# Mutating a nanobody against an Epilithonimonas receiver domain

The surface covered by this nanobody consisted mostly of loops and the C-terminal tail of a response regulator receiver domain-containing protein from Epilithonimonas. It mixed aromatic and aliphatic side chains with charged groups and exposed backbone.

Target sequence: MSKKAILIFDINPSFRELLEVIFLESAYRVVLSDSSQDAVQQIDFHRPYVVLINTWLSGDNAFKIMHHIRQDLYFNNIPVILLGTNFNLAAIKNEVGADDYILQPLDIDELEYKMDRYSYEITI

Starting nanobody: QVQLVESGGGSVQAGGSLRLSCAASGKTLGIFARGWFRQAPGKEREGVAALVIARRDTYYADSVKGRFTVSLDNAKNTVYLQMNSLKPEDTALYYCAAETKRIREILPPEEYDYWGQGTQVTVSA

Backbone model:
């Protein structure tokens, strides 16, 4: 059974455990990374449909990750969704060039809806 | 804003091979997918192959699976279609296309944003 990979950059261990339980029976395989080092290499390894970035890594780390993604010859158009609690998250999304955002506390229905919207396959 | 130019078409005997190229120029960052389509005389245009750049996922029409391979040299902004074991039924005008949308919409996914002018492939018996 092949699931669609979603790569999440987040350092919160409790959030990691929650997501793994939530998505256990879904169409998604969630890969969690607590390190922004070599973000493009991690994307290349997992080939995710969508990348999620928790802005808690600090605003600077989200900016760094997005900068590397949008410059990459292959991954510059990968969908990216920001996660965070900051009321300025919509503005941060625009500044870093992400496609969307989700405010925490996390709404599972919103997360699944947005992941579905960005995880489509091409029909021939 | 994006221009696509196909090349590599020509005439070949059945069982032969051809490689088509599609060079993209202009503002090529932001392209999500590259595709190949074909139209034979008296027929509707049909999808042949597609590639999602970031995932390197490839998609093929049933009629060409195992015979055609799509690949990408993103440094040259060029996608290729390697066509092996060609049949007279593969005779068509081949177009490349590029899609920039990365969010699923109600619109059919085969409606690509940019199209080339086409290159002719003719396969004789």
């Amino acid at each position: 059974m092949s699931k669609k990979a979603i790569l999440i950059f987040d350092i919160n261990p409790s959030f990691r455990e929650l997501l793994e339980v939530i998505f256990l029976e879904s169409a998604y395989r969630v890969v969690l990374s607590d390190s922004s080092q070599d973000a493009v290499q991690q994307i290349d390894f997992h080939r995710p449909y969508v990348v999620l970035i928790n802005t808690w890594l600090s605003g600077d780390n989200a900016f760094k990750i997005m900068h590397h993604i949008r410059q990459d010859l292959y991954f510059n158009n990968i969908p990216v969704i920001l996660l965070g609690t900051n009321f300025n998250l919509a503005a941060i999304k625009n500044e870093v060039g992400a496609d969307d955002y989700i405010l925490q506390p996390l709404d599972i229905d919103e997360l699944e809806y947005k992941m579905d919207r960005y995880s489509y396959e091409i029909t021939i | 804003q994006v221009q696509l130019v196909e090349s590599g078409g020509g005439s070949v005997q059945a069982g032969g091979s051809l490689r088509l190229s599609c060079a993209a120029s202009g503002k090529t960052l932001g392209i999500f997918a590259r595709g190949w389509f074909r139209q034979a005389p008296g027929k509707e245009r049909e999808g042949v192959a597609a590639l999602v750049i970031a995932r390197r996922d490839t998609y093929y029409a049933d009629s060409v699976k195992g015979r055609f391979t799509v690949s990408l040299d993103n440094a040259k902004n060029t996608v290729y279609l390697q066509m092996n074991s060609l049949k007279p039924e593969d005779t068509a005008l081949y177009y490349c296309a590029a899609e920039t949308k990365r969010i699923r919409e109600i619109l059919p996914p085969e409606e690509y944003d940019y199209w080339g002018q086409g290159t002719q492939v003719t396969v004789s018996a």

All structures and binding outcomes here were computed predictions, not assay measurements. Numbering runs sequentially along each chain, without an antibody scheme. Every mutation was made in the nanobody, starting from the best design so far, called the parent sequence.

## Round 1: D57S

Asp57 in CDR2 only grazed target Tyr49. With D57S introduced, predicted binding held steady, so the parent sequence stayed. Serine made no lasting contact, suggesting that the aspartate had contributed little.

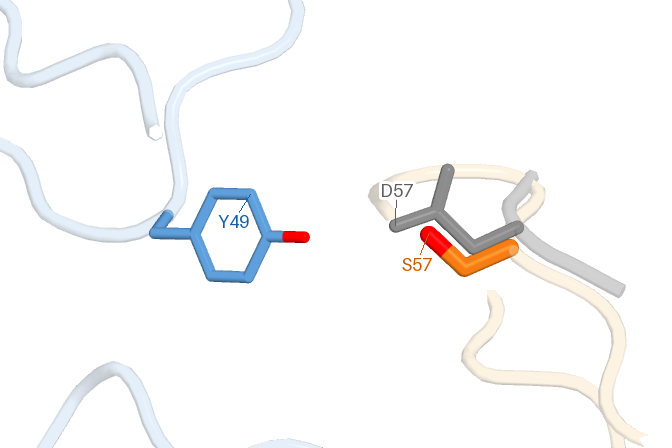
D57S near target Tyr49, with the old side chain gray, the new one orange and target residues blue, as in all close-ups. Each close-up shows one of several predicted models, with close polar atoms joined by dashes; the discussion ignores those that don't recur across predictions.

## Round 2: R55I, D57W, I103D

Arg55 in CDR2 hydrogen-bonded through its backbone to target Arg47 and lay against Pro48 and Tyr49. Asp57 grazed target Tyr49, while Ile103 in CDR3 rested on target Arg117 and Tyr118. The parent sequence remained the far better predicted binder. The variant could not be placed reliably, leaving the cause unresolved.

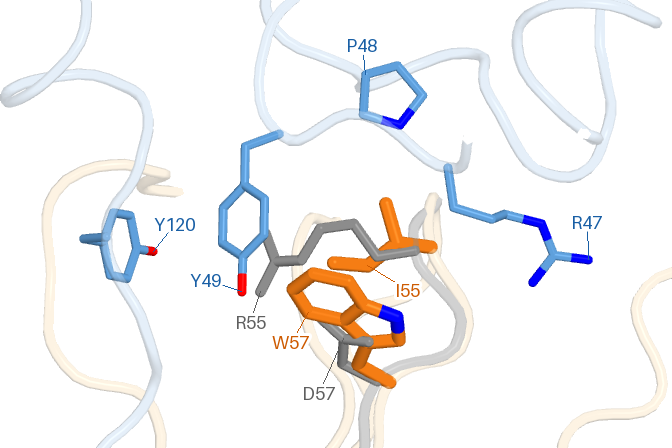
R55I and D57W laid onto the earlier pose, near target Arg47, Pro48, Tyr49 and Tyr120.

## Round 3: Y112I

Tyr112 in CDR3 brushed target Ile122. Binding was expected to be on par with the parent sequence, which was kept. Isoleucine had no steady contact, so the ring was probably dispensable here.

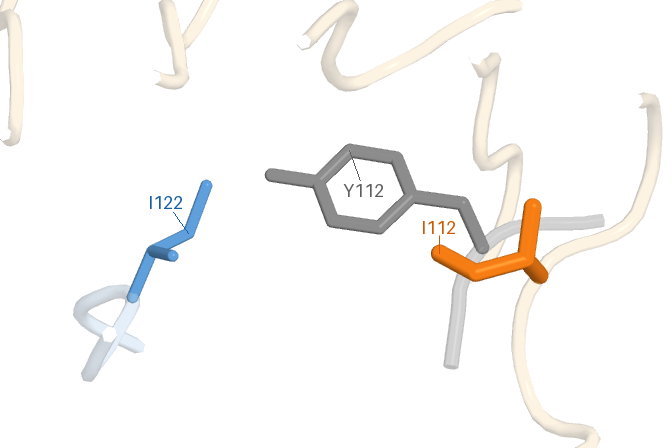
Y112I near target Ile122.

## Round 4: F32L, A33G, T100G

In CDR1, Phe32 leaned on target Tyr120 and Ala33 skimmed target Ile122. Thr100 in CDR3 skimmed target Asn77. The predicted interaction lost much of its strength, and the mutations were dropped. No trustworthy pose emerged. Losing the ring or loosening the loops with glycines could each have contributed.

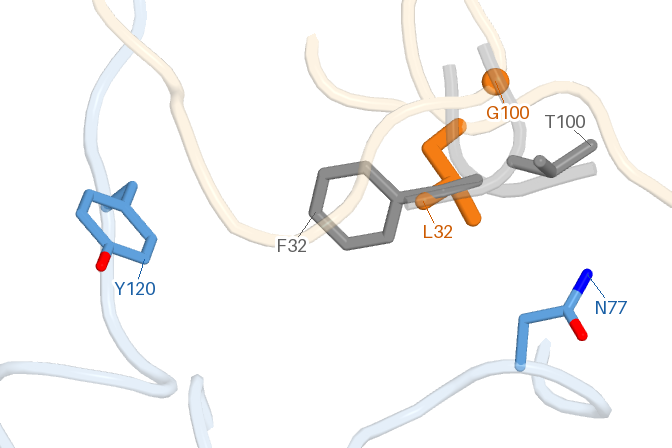
F32L and T100G near target Asn77 and Tyr120.

## Round 5: V52A, A54S, R102H

In CDR2, Val52 contacted target Ile122, and Ala54 contacted target Phe75 and Ile78. Arg102 in CDR3 hydrogen-bonded to target Asn77 and formed a salt bridge with target Asp99. Against the parent sequence, this variant was predicted to be far weaker and was discarded. Its pose was uncertain, but it plausibly sacrificed both hydrophobic contact and the salt bridge.

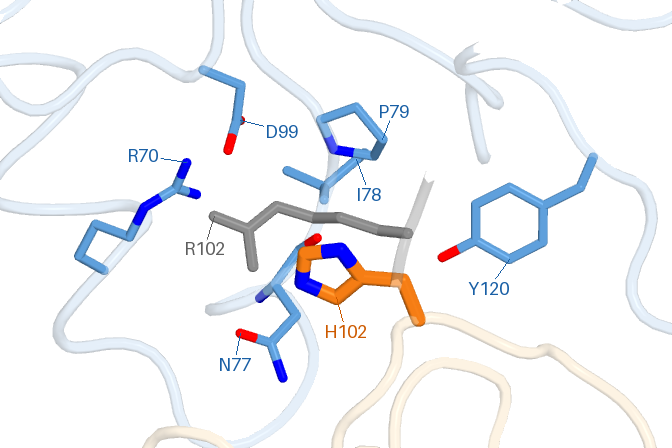
R102H among target Arg70, Asn77, Pro79, Asp99 and Tyr120.

## Round 6: E105R, P109L

In CDR3, Glu105 had no steady partner and Pro109 grazed target Thr123. Introducing both mutations gave tighter predicted binding, and this became the parent sequence.

Arg105 hydrogen-bonded to the backbone of target Ile124, while Leu109 made no lasting contact. Nanobody Arg102 also gained hydrogen bonds to target Asn77 and Tyr120. Arginine can donate to a backbone carbonyl where glutamate cannot, but removing proline may also have let the loop settle differently.

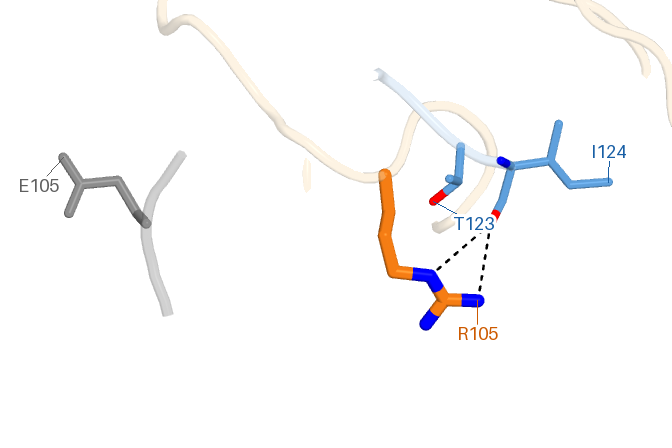
E105R near target Thr123 and Ile124, with the old binder laid onto the new pose.

## Round 7: V52I, A54Y, R104H

Val52 touched target Ile122, and Ala54 now only skimmed target Arg47, Tyr74 and Phe75. Arg104 in CDR3 lay against target Tyr120 and paired backbones with target Thr123. The variant outperformed the parent sequence in predicted binding and replaced it.

Ile52 spread across target Tyr120, Glu121 and Ile122. Tyr54 nestled among target Tyr49, Phe75, Ile78 and Pro79 and hydrogen-bonded to the Tyr49 backbone. His104 kept only slight contact with target Tyr120. The larger CDR2 side chains probably filled underused hydrophobic space, though no mutation was tested alone.

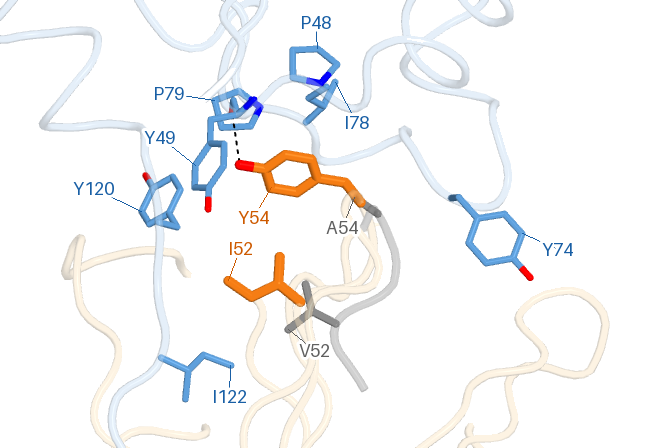
A54Y and V52I among target Tyr49, Ile78, Pro79, Tyr120 and Ile122.

## Round 8: Y54F, H104R, R105K

Tyr54 held its hydrophobic patch and hydrogen bond, and His104 brushed target Tyr120. Arg105 by now formed a salt bridge with target Asp116 and paired backbones with target Glu121. Binding was expected to be weaker than that of the parent sequence, which stayed.

Phe54 kept the packing but lost the hydrogen bond, and Lys105 merely grazed target Thr123 and Ile124. Arg104 recovered its earlier contacts, apparently too little to offset those losses.

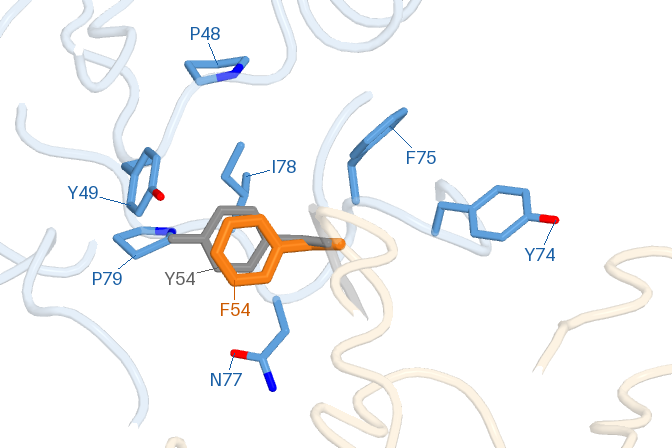
Y54F among target Tyr49, Phe75, Ile78 and Pro79.

## Round 9: I31R, L51I, L107M

Ile31 in CDR1 grazed target Asn77, and Leu51 in CDR2 grazed target Ile122. Leu107 in CDR3 rested on target Ile122 and paired its backbone with Glu121 and Thr123, like a β-strand. The predicted interaction weakened greatly, and the variant was set aside.

Arg31 reached target Leu73 and Asn76, but neighboring Leu29, Gly30 and Phe32 lost contacts. Ile51 had no steady partner, and Met107 moved to target Ile124 without the backbone pairing. Disturbing both CDR1 and CDR3 likely outweighed the new contacts.

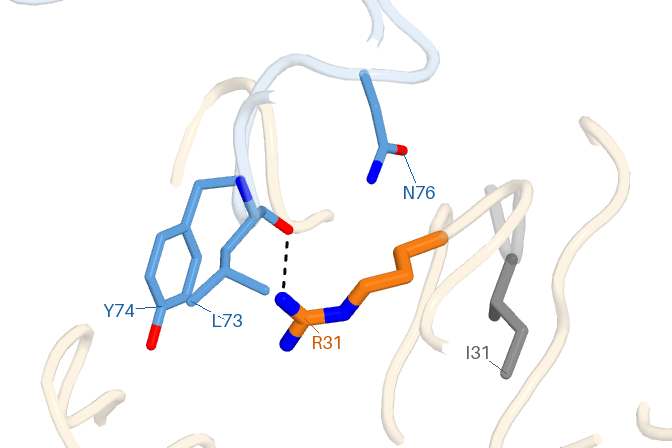
I31R near target Leu73, Tyr74 and Asn76.

## Round 10: I53M, D57Y, I103E

Ile53 in CDR2 sat against target Tyr74, while Asp57 and Ile103 just brushed target Tyr49 and Arg117, respectively. The comparison predicted far weaker binding, so the parent sequence stayed. No dependable pose was found. As in round 2, an aromatic at 57 came with an acid at 103, so their effects could not be separated.

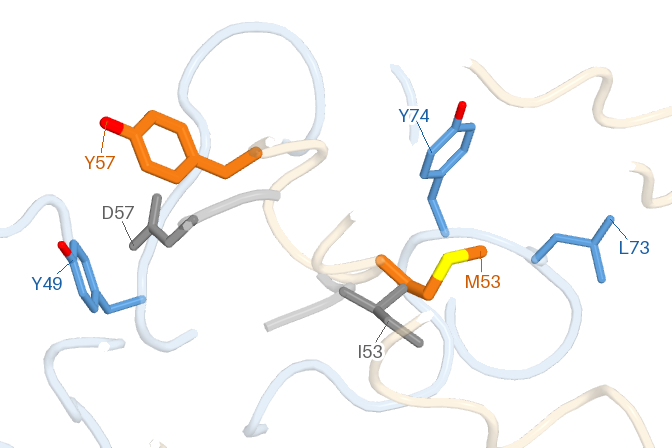
I53M and D57Y near target Tyr49, Leu73 and Tyr74.

## Round 11: L109F

Leu109 had only a glancing contact with target Thr123. With L109F introduced, predicted binding tightened, and the mutation was carried forward. Phenylalanine touched that residue just as lightly, so the contacts did not explain the gain.

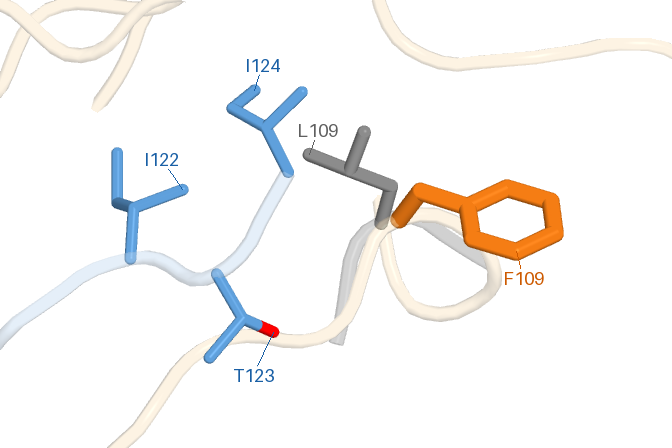
L109F near target Ile122, Thr123 and Ile124.

## Round 12: G30L, Y54E

Gly30 in CDR1 made backbone hydrogen bonds to target Asn76 and Asn77, and Tyr54 occupied the patch around target Ile78. The parent sequence remained by far the better predicted binder. The variant had no reliable pose. A carboxylate would probably suit that hydrophobic patch poorly, and leucine may have distorted the CDR1 backbone.

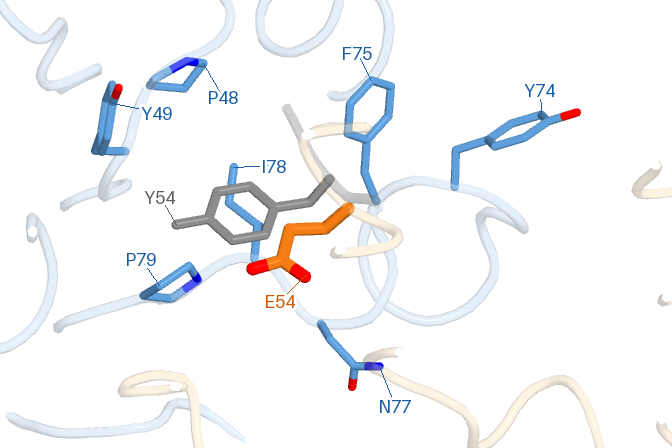
Y54E among target Tyr49, Phe75, Ile78 and Pro79.

## Round 13: R55F

Arg55 lay along target Pro48 and Tyr49, hydrogen-bonding to target Arg47 through its own backbone and also to the backbone of target Tyr120. Binding was expected to be much weaker, and R55F was rejected.

Of those contacts, Phe55 kept only Tyr49. The pose shifted, with nanobody Tyr54 moving toward target Arg47 and CDR1 losing contacts to target Asn76 and Asn77. Arginine's reach and hydrogen-bond donors probably helped hold the whole nanobody in register.

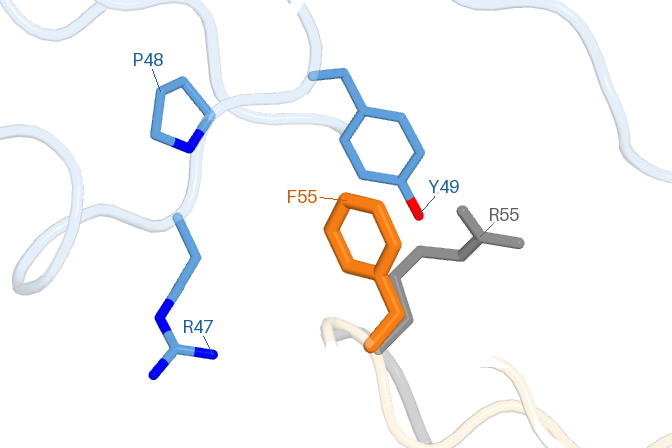
R55F near target Arg47, Pro48 and Tyr49, with the old binder laid onto the new pose.

## Round 14: L29S, F32R

In CDR1, Leu29 rested on target Asn76, and Phe32 on target Asn77 and Tyr120. The modelled interaction lost considerable strength, so neither mutation was kept.

Ser29 made only faint contact. Arg32 gained a salt bridge to target Asp99 and a hydrogen bond to the Asn77 backbone, but nanobody Arg102 lost its own bond to that backbone and its packing against target Tyr120. The two arginines may have competed for one site.

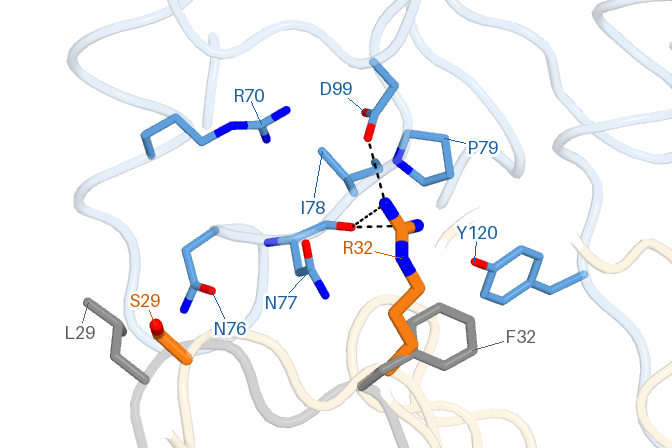
F32R and L29S near target Asn76, Asn77, Asp99 and Tyr120.

## Round 15: I106K, L107Q

Ile106 in CDR3 contacted target Thr123, and Leu107 lay on target Ile122 while pairing with the tail's backbone. Against the parent sequence, the prediction was far weaker binding, and both were dropped. No pose could be trusted, but polar side chains plausibly fitted this stretch less well.

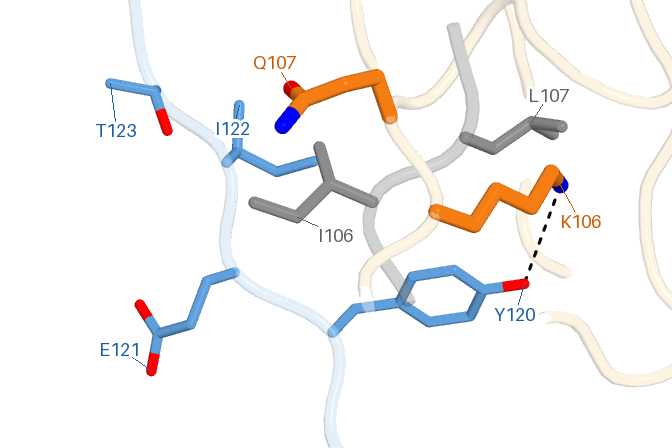
L107Q and I106K near target Tyr120, Glu121, Ile122 and Thr123.

## Round 16: G30L, H104N, L107Q

Gly30 bonded to target Asn76 and Asn77, His104 grazed target Tyr120, and Leu107 paired with target Glu121 and Thr123. Introducing these mutations gave much looser predicted binding, leaving the parent sequence in place.

Leu30 lost both hydrogen bonds, and Asn104 stayed peripheral. Gln107 still touched target Ile122 but lost the backbone pairing. Side-chain changes had apparently disrupted backbone contacts in both loops.

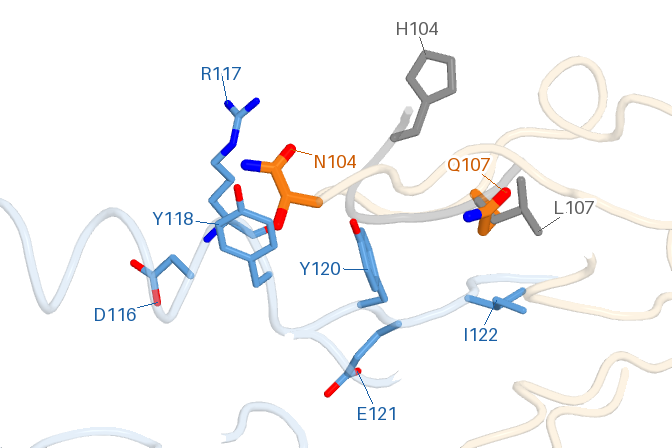
L107Q and H104N near target Arg117, Tyr120, Glu121 and Ile122.

## Round 17: L51S

Leu51 only skimmed target Ile122. The variant matched the parent sequence in predicted binding and was not adopted. Serine made the same marginal contact, suggesting that this side chain mattered little to the interface.

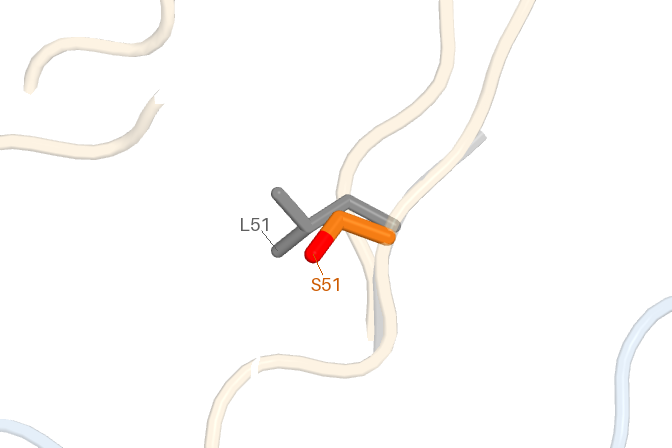
L51S, with no target residue close enough to be drawn.

## What the predictions favored

The best design came from round 11 and carried V52I, A54Y, R104H, E105R and P109F. It had a confidently modelled interface and was predicted to bind far better than the starting nanobody.

Final nanobody: QVQLVESGGGSVQAGGSLRLSCAASGKTLGIFARGWFRQAPGKEREGVAALIIYRRDTYYADSVKGRFTVSLDNAKNTVYLQMNSLKPEDTALYYCAAETKRIHRILPFEEYDYWGQGTQVTVSA

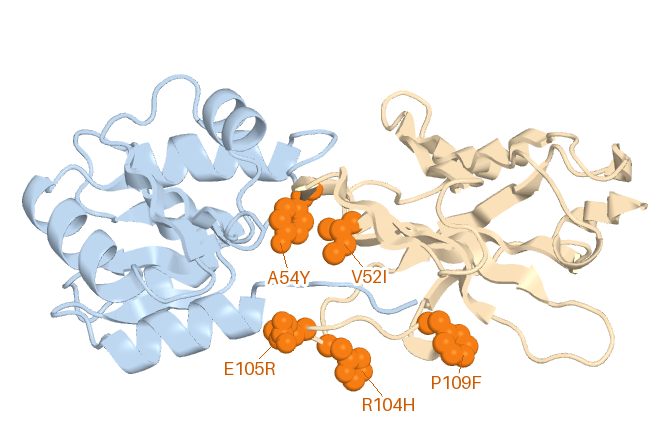
The final complex, with the target pale blue, the nanobody pale orange and side chains that differ from the start as orange spheres.

In CDR2, the predictions favored hydrophobic bulk with well-placed hydrogen-bond donors: Ile52 against target Tyr120 to Ile122, Ile53 against target Tyr74, Tyr54 in the patch formed by target Tyr49, Phe75, Ile78 and Pro79, and Arg55 spanning target Arg47 to Tyr120. In CDR1, they favored Leu29, Gly30 and aromatic Phe32 along target Asn76 and Asn77.

In CDR3, they favored Arg102 and Arg105 facing target Asp99 and Asp116, with hydrophobic Ile106 and Leu107 alongside the target's tail and backbone pairing to Glu121 and Thr123. Phenylalanine beat leucine at nanobody position 109 for unclear reasons, while L51S, D57S and Y112I were each about neutral.

The clearest thing to avoid was phenylalanine in place of Arg55. With less certainty, because these mutations came in groups, the predictions also argued against bulk at 30, an acid at 54 or 103, a second arginine crowding Arg102, and polar replacements at 106 and 107.